# Mutational analysis of a nanobody against an HxlR-family regulator

The target is an HxlR-family transcriptional regulator from Actinomycetes.

Target sequence: MLQNITGRWGVLVLAALADGTCRFSELRRHIDGVSERMLSQTLQNLERDGLVRRNVLTTIPPHVEYSLTGLGSRITEPLLALITLVEESVPEIVAAQTRHDRAG

Starting nanobody, numbered sequentially along the chain: QVQLQESGGGLVQPGGSLRLSCAASGFHFSHYMDNWVRQAPGEGREWVSSIFSRSGRIYYADSVKGRFTIARDNVKNTLYLLMDSLKSDDTAVYYCARVNLIYRIFGFGSESWGQGTQVTVSS

Folding the sequences together gives this model.
């Protein structure tokens, strides 16, 4: 479960759906470099984990949308907050790495 | 992906003020860092200020602290730089840049840049 949430495609899918409900094709267009196979597998894993909901609105013509569940939203917020904190902390992290490496 | 366009540059006297704008359009993730970066003639690019989209945290280069103010209007999807107490060494082309923080942490190409707007401070 944590691997699905913290992997590249999982984070990107969760982040995209945090901004709103999307069709498969919208997710594919919005997430650079993802293949149909990778996106489908990622959505399936997140749906199995209870973080993403697949909504079939009509079958003819097919209209399928993806959204975060309540649990999905609750998990996504701290995940994105952690990413922000890491990015804001890069100068301090680099300084600590430099100090460690020089102290040998 | 996101497209950025700066405006508001021009010629001002030392001690004067300008407000730069950067309009964002197209699709973008809501998890980003917006930046102002400037380049004086014959110089490298110099980071000026940043604002984080979700936390709202703001950072300034020492050279502009107390004189420049970064802000965002999320409804208009527009980034601003209010420049006060301008000096001749603030003369540069000013660029806005958006960093997709999720792409950056995973090592993707993460940066989108505007075309730049010229600011000239001279008497």
């Amino acid at each position: 479960m944590l691997q699905n949430i913290t992997g590249r495609w999982g984070v990107l899918v969760l982040a995209a759906l945090a901004d709103g409900t999307c069709r498969f094709s919208e997710l594919r267009r919005h997430i650079d470099g993802v293949s149909e196979r990778m996106l489908s597998q990622t959505l399936q894993n997140l749906e199995r984990d209870g973080l993403v909901r697949r909504n079939v609105l009509t079958t003819i013509p097919p209209h399928v949308e993806y959204s975060l569940t309540g649990l999905g939203s609750r998990i996504t917020e701290p995940l994105l907050a952690l990413i922000t904190l890491v990015e804001e902390s890069v100068p301090e992290i680099v300084a600590a790495q430099t100090r460690h490496d020089r102290a040998g | 992906q996101v497209q950025l366009q700066e405006s508001g540059g021009g010629l001002v006297q030392p001690g004067g003020s300008l407000r730069l704008s950067c309009a964002a359009s197209g699709f973008h993730f809501s998890h980003y860092m917006d930046n102002w970066v400037r380049q004086a003639p014959g110089e490298g690019r110099e980071w000026v200020s940043s604002i984080f989209s979700r936390s709202g945290r703001i950072y300034y280069a020492d050279s502009v602290k107390g004189r420049f103010t970064i802000a965002r209007d999320n409804v208009k999807n527009t980034l601003y730089l209010l420049m006060d107490s301008l000096k001749s060494d603030d003369t540069a082309v000013y660029y806005c840049a958006r960093v997709n923080l999720i792409y950056r942490i995973f090592g993707f190409g993460s940066e989108s840049w505007g075309q730049g707007t010229q600011v000239t401070v001279s008497s």

All structures and effects on binding described here are computational predictions rather than measurements.

## 1. S55Y and L101K

Predicted binding by the S55Y/L101K variant trails that of the parent, the best design so far, which here is the starting nanobody. Neither molecule is placed reliably on the target, so contacts cannot explain the effect of these CDR2 and CDR3 mutations. Both are discarded.

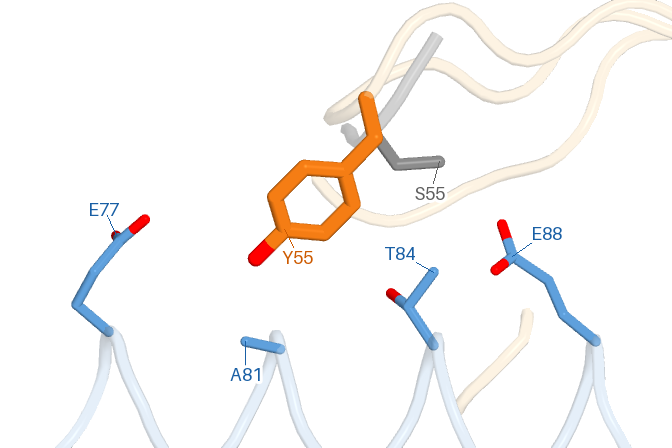
S55Y near target Glu77, Ala81, Thr84 and Glu88, with the old side chain gray, the new one orange and target residues blue. In every panel, a dashed line is a polar contact in that particular model; only those that persist from model to model count as bonds in the text.

## 2. R104K and I105L

For R104K with I105L, the predicted outcome is a loss of affinity. Both CDR3 mutations are conservative, preserving a positive charge and an aliphatic side chain. The binding mode remains too uncertain to interpret, and the parent stands.

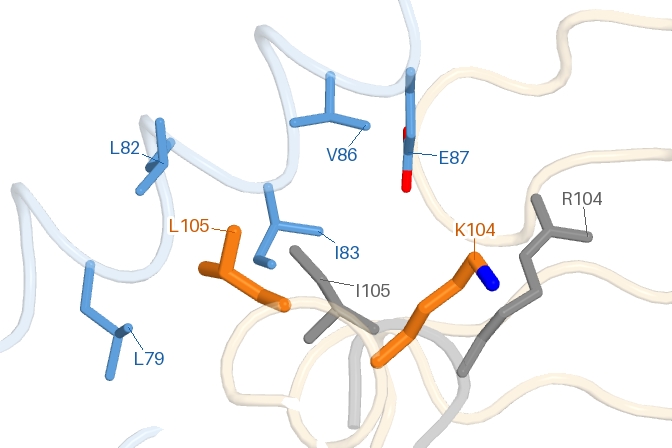
R104K and I105L near target Ile83, Val86 and Glu87.

## 3. R54D and F108Q

R54D and F108Q are predicted to make the nanobody a stronger binder than the parent. A defined pose emerges, with Asp54 in CDR2 against target Thr84. Gln108 in CDR3 meets target Leu12, Ile31 and Asp32 and hydrogen-bonds to the Asp32 backbone, which a phenylalanine side chain cannot do. Either mutation could be responsible, and both are carried forward.

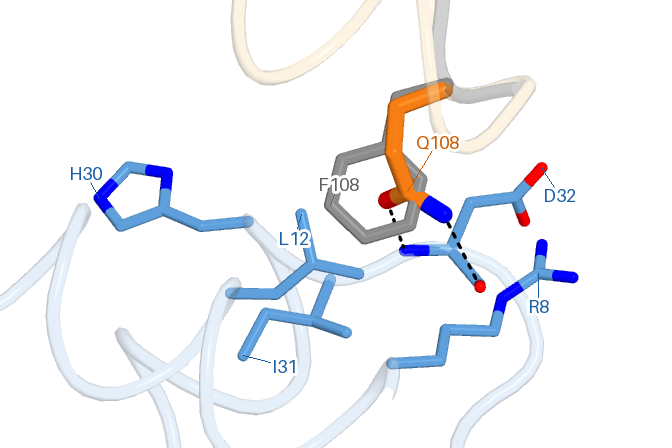
F108Q near target Leu12, Ile31 and Asp32, with the earlier binder superposed on the variant's pose.

## 4. Y103L and I105F

Modelled binding improves after Y103L and I105F in CDR3. Leu103 only grazes target Leu12, against which Tyr103 rested. Phe105 keeps the contacts of Ile105 with target Ile83, Val86 and Glu87 but loses its backbone hydrogen bond to Glu87. Meanwhile, binder Arg104 gains a bond to the Glu87 backbone, and binder Phe106 reaches Ile83. The ring at 105 may seat the loop better on this helix, although its effect is not isolated. Both mutations are kept.

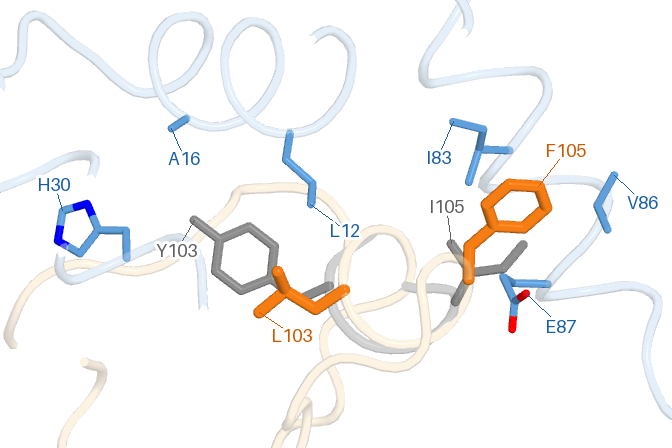
Y103L and I105F with target Leu12, Ile83, Val86 and Glu87.

## 5. F29M and F52N

The F29M/F52N variant is expected to bind about as well as the parent. In CDR1, Phe29 lay against target Ala15, Ala16 and His30, whereas Met29 merely brushes Asp19. In CDR2, Asn52 keeps the contact with target Glu88 and adds a hydrogen bond, while binder Arg57 gains a salt bridge to the same glutamate. Gains in one loop may offset losses in the other. The parent is retained.

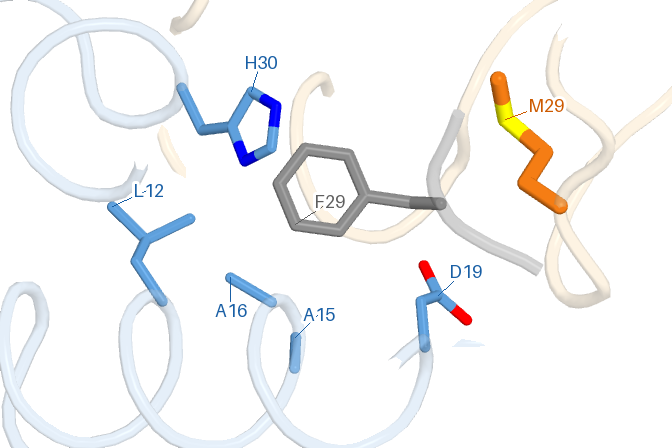
F29M near target Ala15, Ala16, Asp19 and His30.

## 6. I102W and R104Y

Computed binding by the I102W/R104Y variant falls far below that of the parent, and it is dropped. In the parent, Ile102 sits against target Leu80 and Ile83, and Arg104 forms a salt bridge with target Glu87. The variant has no reliable pose. Tryptophan may be too bulky for this site, and tyrosine cannot supply the charge.

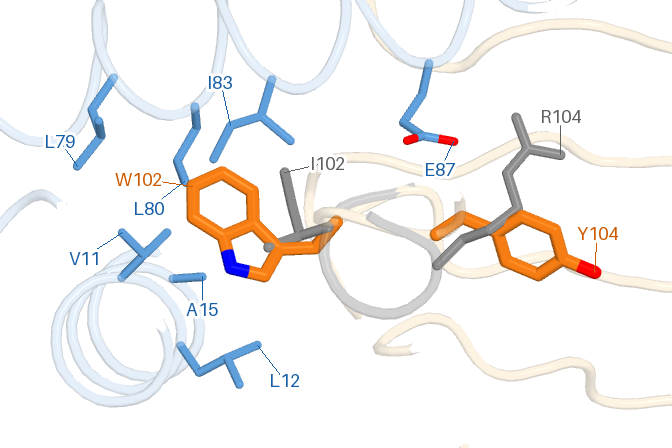
I102W and R104Y superposed on the parent's pose, near target Leu80, Ile83 and Glu87.

## 7. S30R and F106M

For S30R with F106M, the prediction is essentially unchanged affinity. In CDR1, Arg30 replaces the hydrogen bonds of Ser30 to target Asp19 with a salt bridge and bonds to the target Ala18 backbone. Met106 preserves the contacts of Phe106 with target Arg8, Val11 and Leu12, losing Ile83 but adding a backbone hydrogen bond to Arg8. These exchanges appear to balance, and neither is adopted.

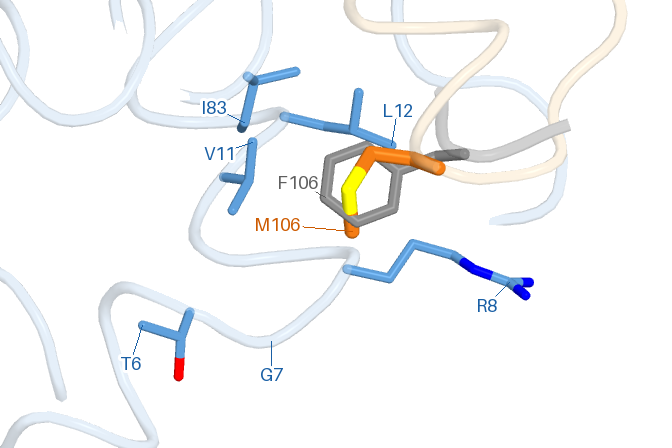
F106M among target Arg8, Val11, Leu12 and Ile83.

## 8. H28T, M33E and L103F

H28T, M33E and L103F together are predicted to strengthen binding. In CDR1, residue 28 only skims target Asp19 before and after, and residue 33 makes no lasting contact in either form. Phe103, however, lies against target Leu12, Ile31 and Asp32, where leucine scarcely reached Leu12. This wider coverage is the likeliest source of the gain, although binder Gln108 loses its packing against Asp32. All three mutations enter the parent.

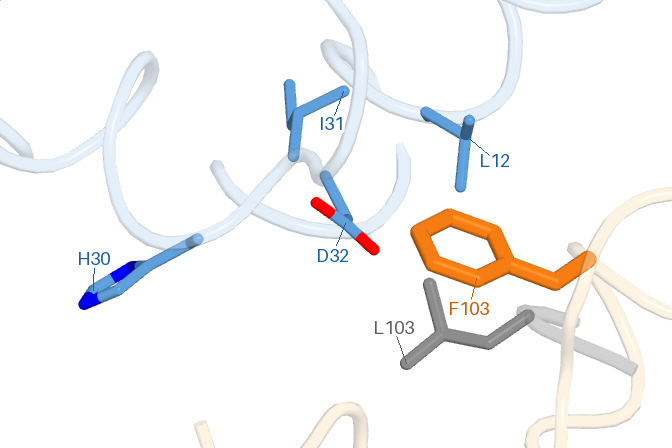
L103F beside target Leu12, His30, Ile31 and Asp32.

## 9. S55H and L101Y

After S55H and L101Y, modelled binding is about the same. His55 touches target Glu88 but lacks the hydrogen bond made by Ser55. Tyr101 keeps the leucine's contact with target Glu87 and adds a hydrogen bond to Thr84. Elsewhere, binder Tyr59 gains a bond to the target backbone and binder Arg104 loses one, suggesting an even trade. The parent stays.

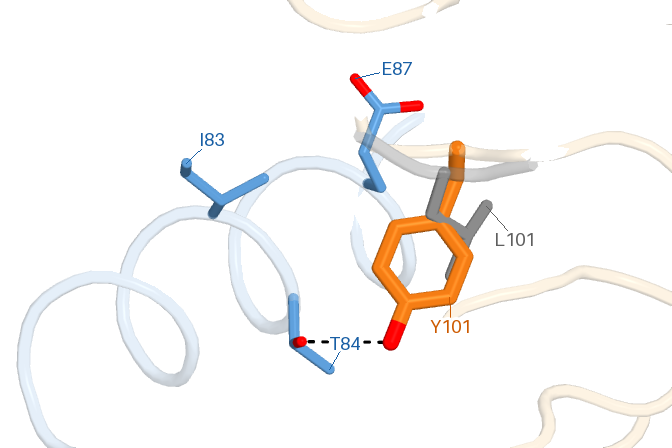
L101Y beside target Ile83, Thr84 and Glu87.

## 10. R104Y, F105I and F106L

The R104Y/F105I/F106L variant is expected to bind far worse than the parent. It removes the arginine paired with target Glu87, the ring covering target Ile83 and Val86, and the ring beside target Arg8 and Val11. No dependable pose remains, and the variant is discarded. Both variants containing R104Y lose their pose, which implicates the salt bridge without isolating it.

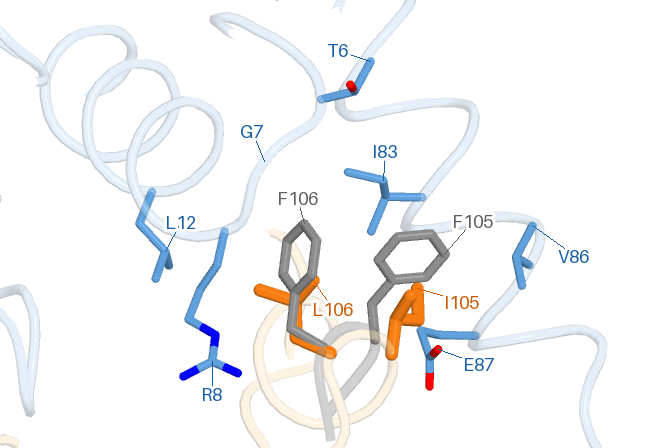
F105I and F106L superposed on the parent's pose, near target Arg8, Leu12, Ile83 and Glu87.

## 11. F27K and I58T

Predicted binding by the F27K/I58T variant surpasses that of the parent. In CDR1, Phe27 touched target His30, whereas Lys27 lies against target Asp19, a plausible partner for a positive side chain although no salt bridge appears. Residue 58 in CDR2 has no persistent contact in either form. Binder Tyr59, Leu101 and Ile102 gain contacts with target Pro91, Glu88 and Ala15, respectively, while binder Phe29 leaves Ala15 and Ala16. The benefit may therefore reflect a broader resettling. Both mutations are kept.

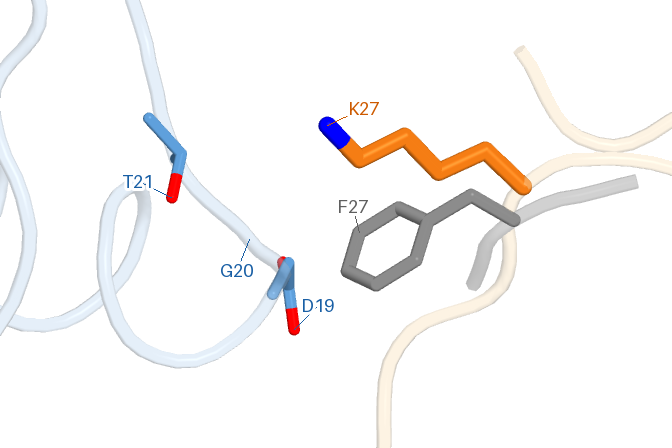
F27K near target Asp19, Gly20 and Thr21, with the earlier binder superposed on the variant's pose.

## 12. F52R and S55K

For F52R with S55K, a large loss of affinity is predicted. Arg52 adds salt bridges to target Glu87 and Glu88, but Lys55 finds no stable partner, whereas Ser55 bonded to Glu88 through both backbone and side chain. Binder Asp54 also loses its hold on target Thr84 and Glu88. Complementary charge apparently cannot replace this close hydrogen bonding, and the pair is rejected.

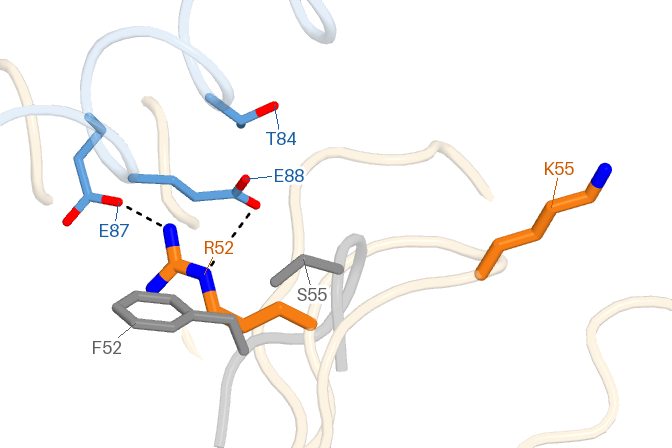
F52R and S55K near target Thr84, Glu87 and Glu88.

## 13. F105I and F106L

F105I and F106L are predicted to make the nanobody a much weaker binder. Both positions lose contact with target Ile83, and Leu106 also leaves target Arg8, although Ile105 gains target Val86 and a backbone hydrogen bond to Glu87. Binder Arg104 is present this time, so these two mutations suffice for a large loss, probably because the smaller side chains cover the hydrophobic surface poorly. Neither is kept.

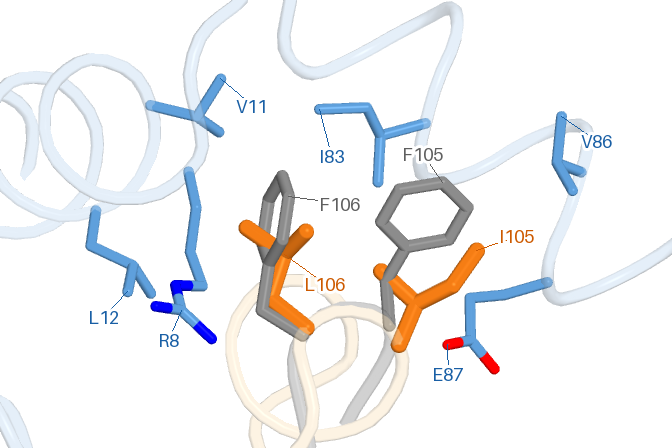
F105I and F106L among target Arg8, Val11, Leu12, Ile83, Val86 and Glu87.

## 14. T28H, H31V and L101W

Modelled binding drops sharply after T28H, H31V and L101W, and the pose becomes uncertain. In the parent, His31 in CDR1 rests on target Leu80 and Thr84 and hydrogen-bonds to the latter, which a valine side chain cannot do. Tryptophan might also crowd the site of Leu101 beside target Glu87 and Glu88, although tyrosine was tolerated there. Binder residue 28 is peripheral and a less likely cause. The parent is unchanged.

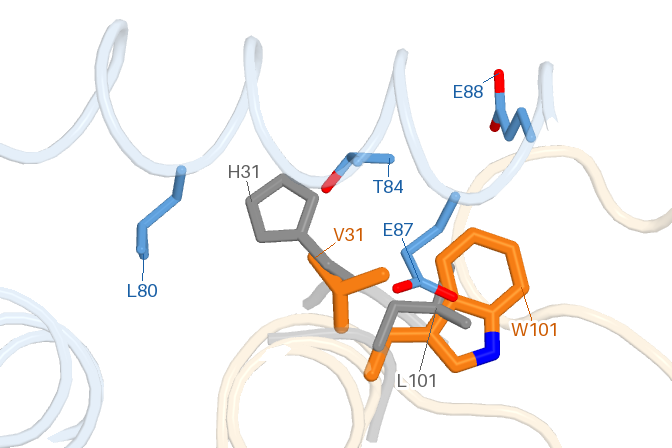
H31V and L101W near target Leu80, Thr84, Glu87 and Glu88.

## 15. S55N, Y59F and F106Y

The S55N/Y59F/F106Y variant is expected to bind worse than the parent and is set aside. Phe59 still meets target Pro91, and Tyr106 retains the phenylalanine's partners. Asn55 keeps a hydrogen bond to target Glu88 but loses the backbone bond, and binder Leu101 slips away from that glutamate. This loosening may explain the decline, as might a hydroxyl at 106 in largely nonpolar surroundings.

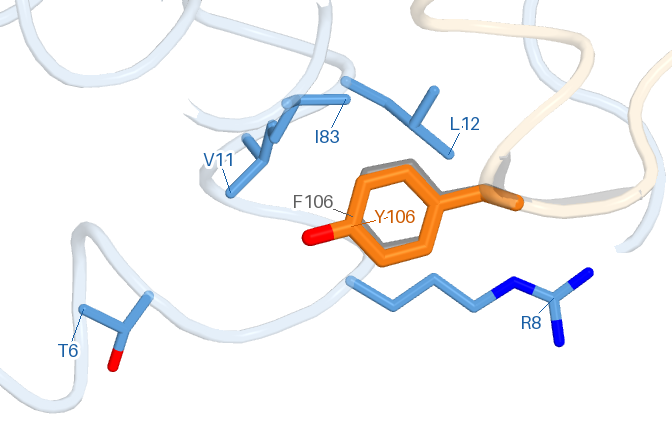
F106Y among target Arg8, Val11, Leu12 and Ile83.

## 16. D54R and F105I

Computed binding by the D54R/F105I variant, which restores two starting residues, lags far behind that of the parent. Ile105 touches target Ile83 and Glu87 as Phe105 did. Arg54, however, abandons target Thr84 and Glu88 for Ala81 and a salt bridge with Glu77, while binder Ser55 loses its backbone bond to Glu88. Arginine may pull CDR2 out of position, though the smaller residue at 105 could contribute. Neither mutation is retained.

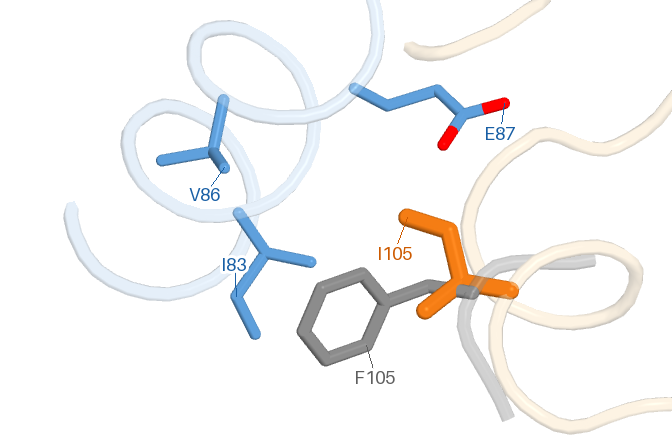
F105I beside target Ile83, Val86 and Glu87.

## The resulting design and the target's preferences

Variant 11 is the best design overall, with a confidently modelled interface and far better predicted binding than the start. Its net mutations are F27K, H28T, M33E, R54D, I58T, Y103F, I105F and F108Q.

Final sequence: QVQLQESGGGLVQPGGSLRLSCAASGKTFSHYEDNWVRQAPGEGREWVSSIFSDSGRTYYADSVKGRFTIARDNVKNTLYLLMDSLKSDDTAVYYCARVNLIFRFFGQGSESWGQGTQVTVSS

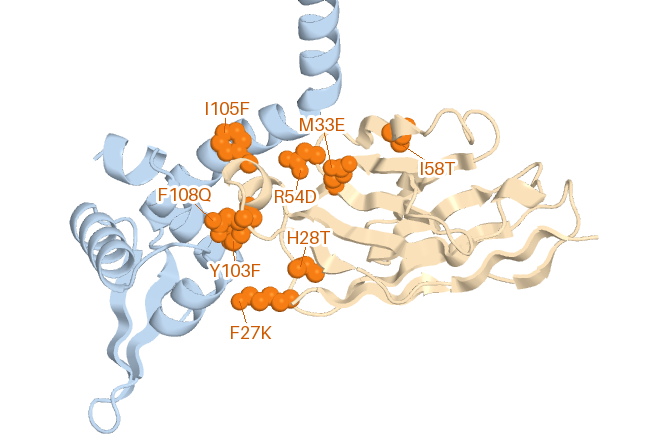
The final complex, with the target pale blue, the binder pale orange and side chains that differ from the start as orange spheres.

The predictions favor a CDR3 that covers the helical surface formed by target Val11, Leu12, Ala15, Leu80 and Ile83, using isoleucine at 102 and phenylalanines at 103, 105 and 106, with methionine apparently tolerated at 106. Polar anchors accompany this patch: binder Arg104 pairs with target Glu87, and binder Gln108 bonds to the backbone of target Asp32. In CDR1, His31 bonds to target Thr84 and Lys27 lies beside target Asp19.

In CDR2, the predictions favor short polar residues, Asp54 and Ser55, that let the loop backbone hydrogen-bond to target Glu88, even though Asp54 brings a like charge close to it. They disfavor combinations that put long cationic side chains at these two positions, shrink the rings at 105 and 106, replace Arg104 or His31, or introduce tryptophan at 101 or 102. Because these mutations were made in groups, each individual preference is an inference. Overall, added salt bridges do not appear to compensate for a disrupted fit around target Glu88.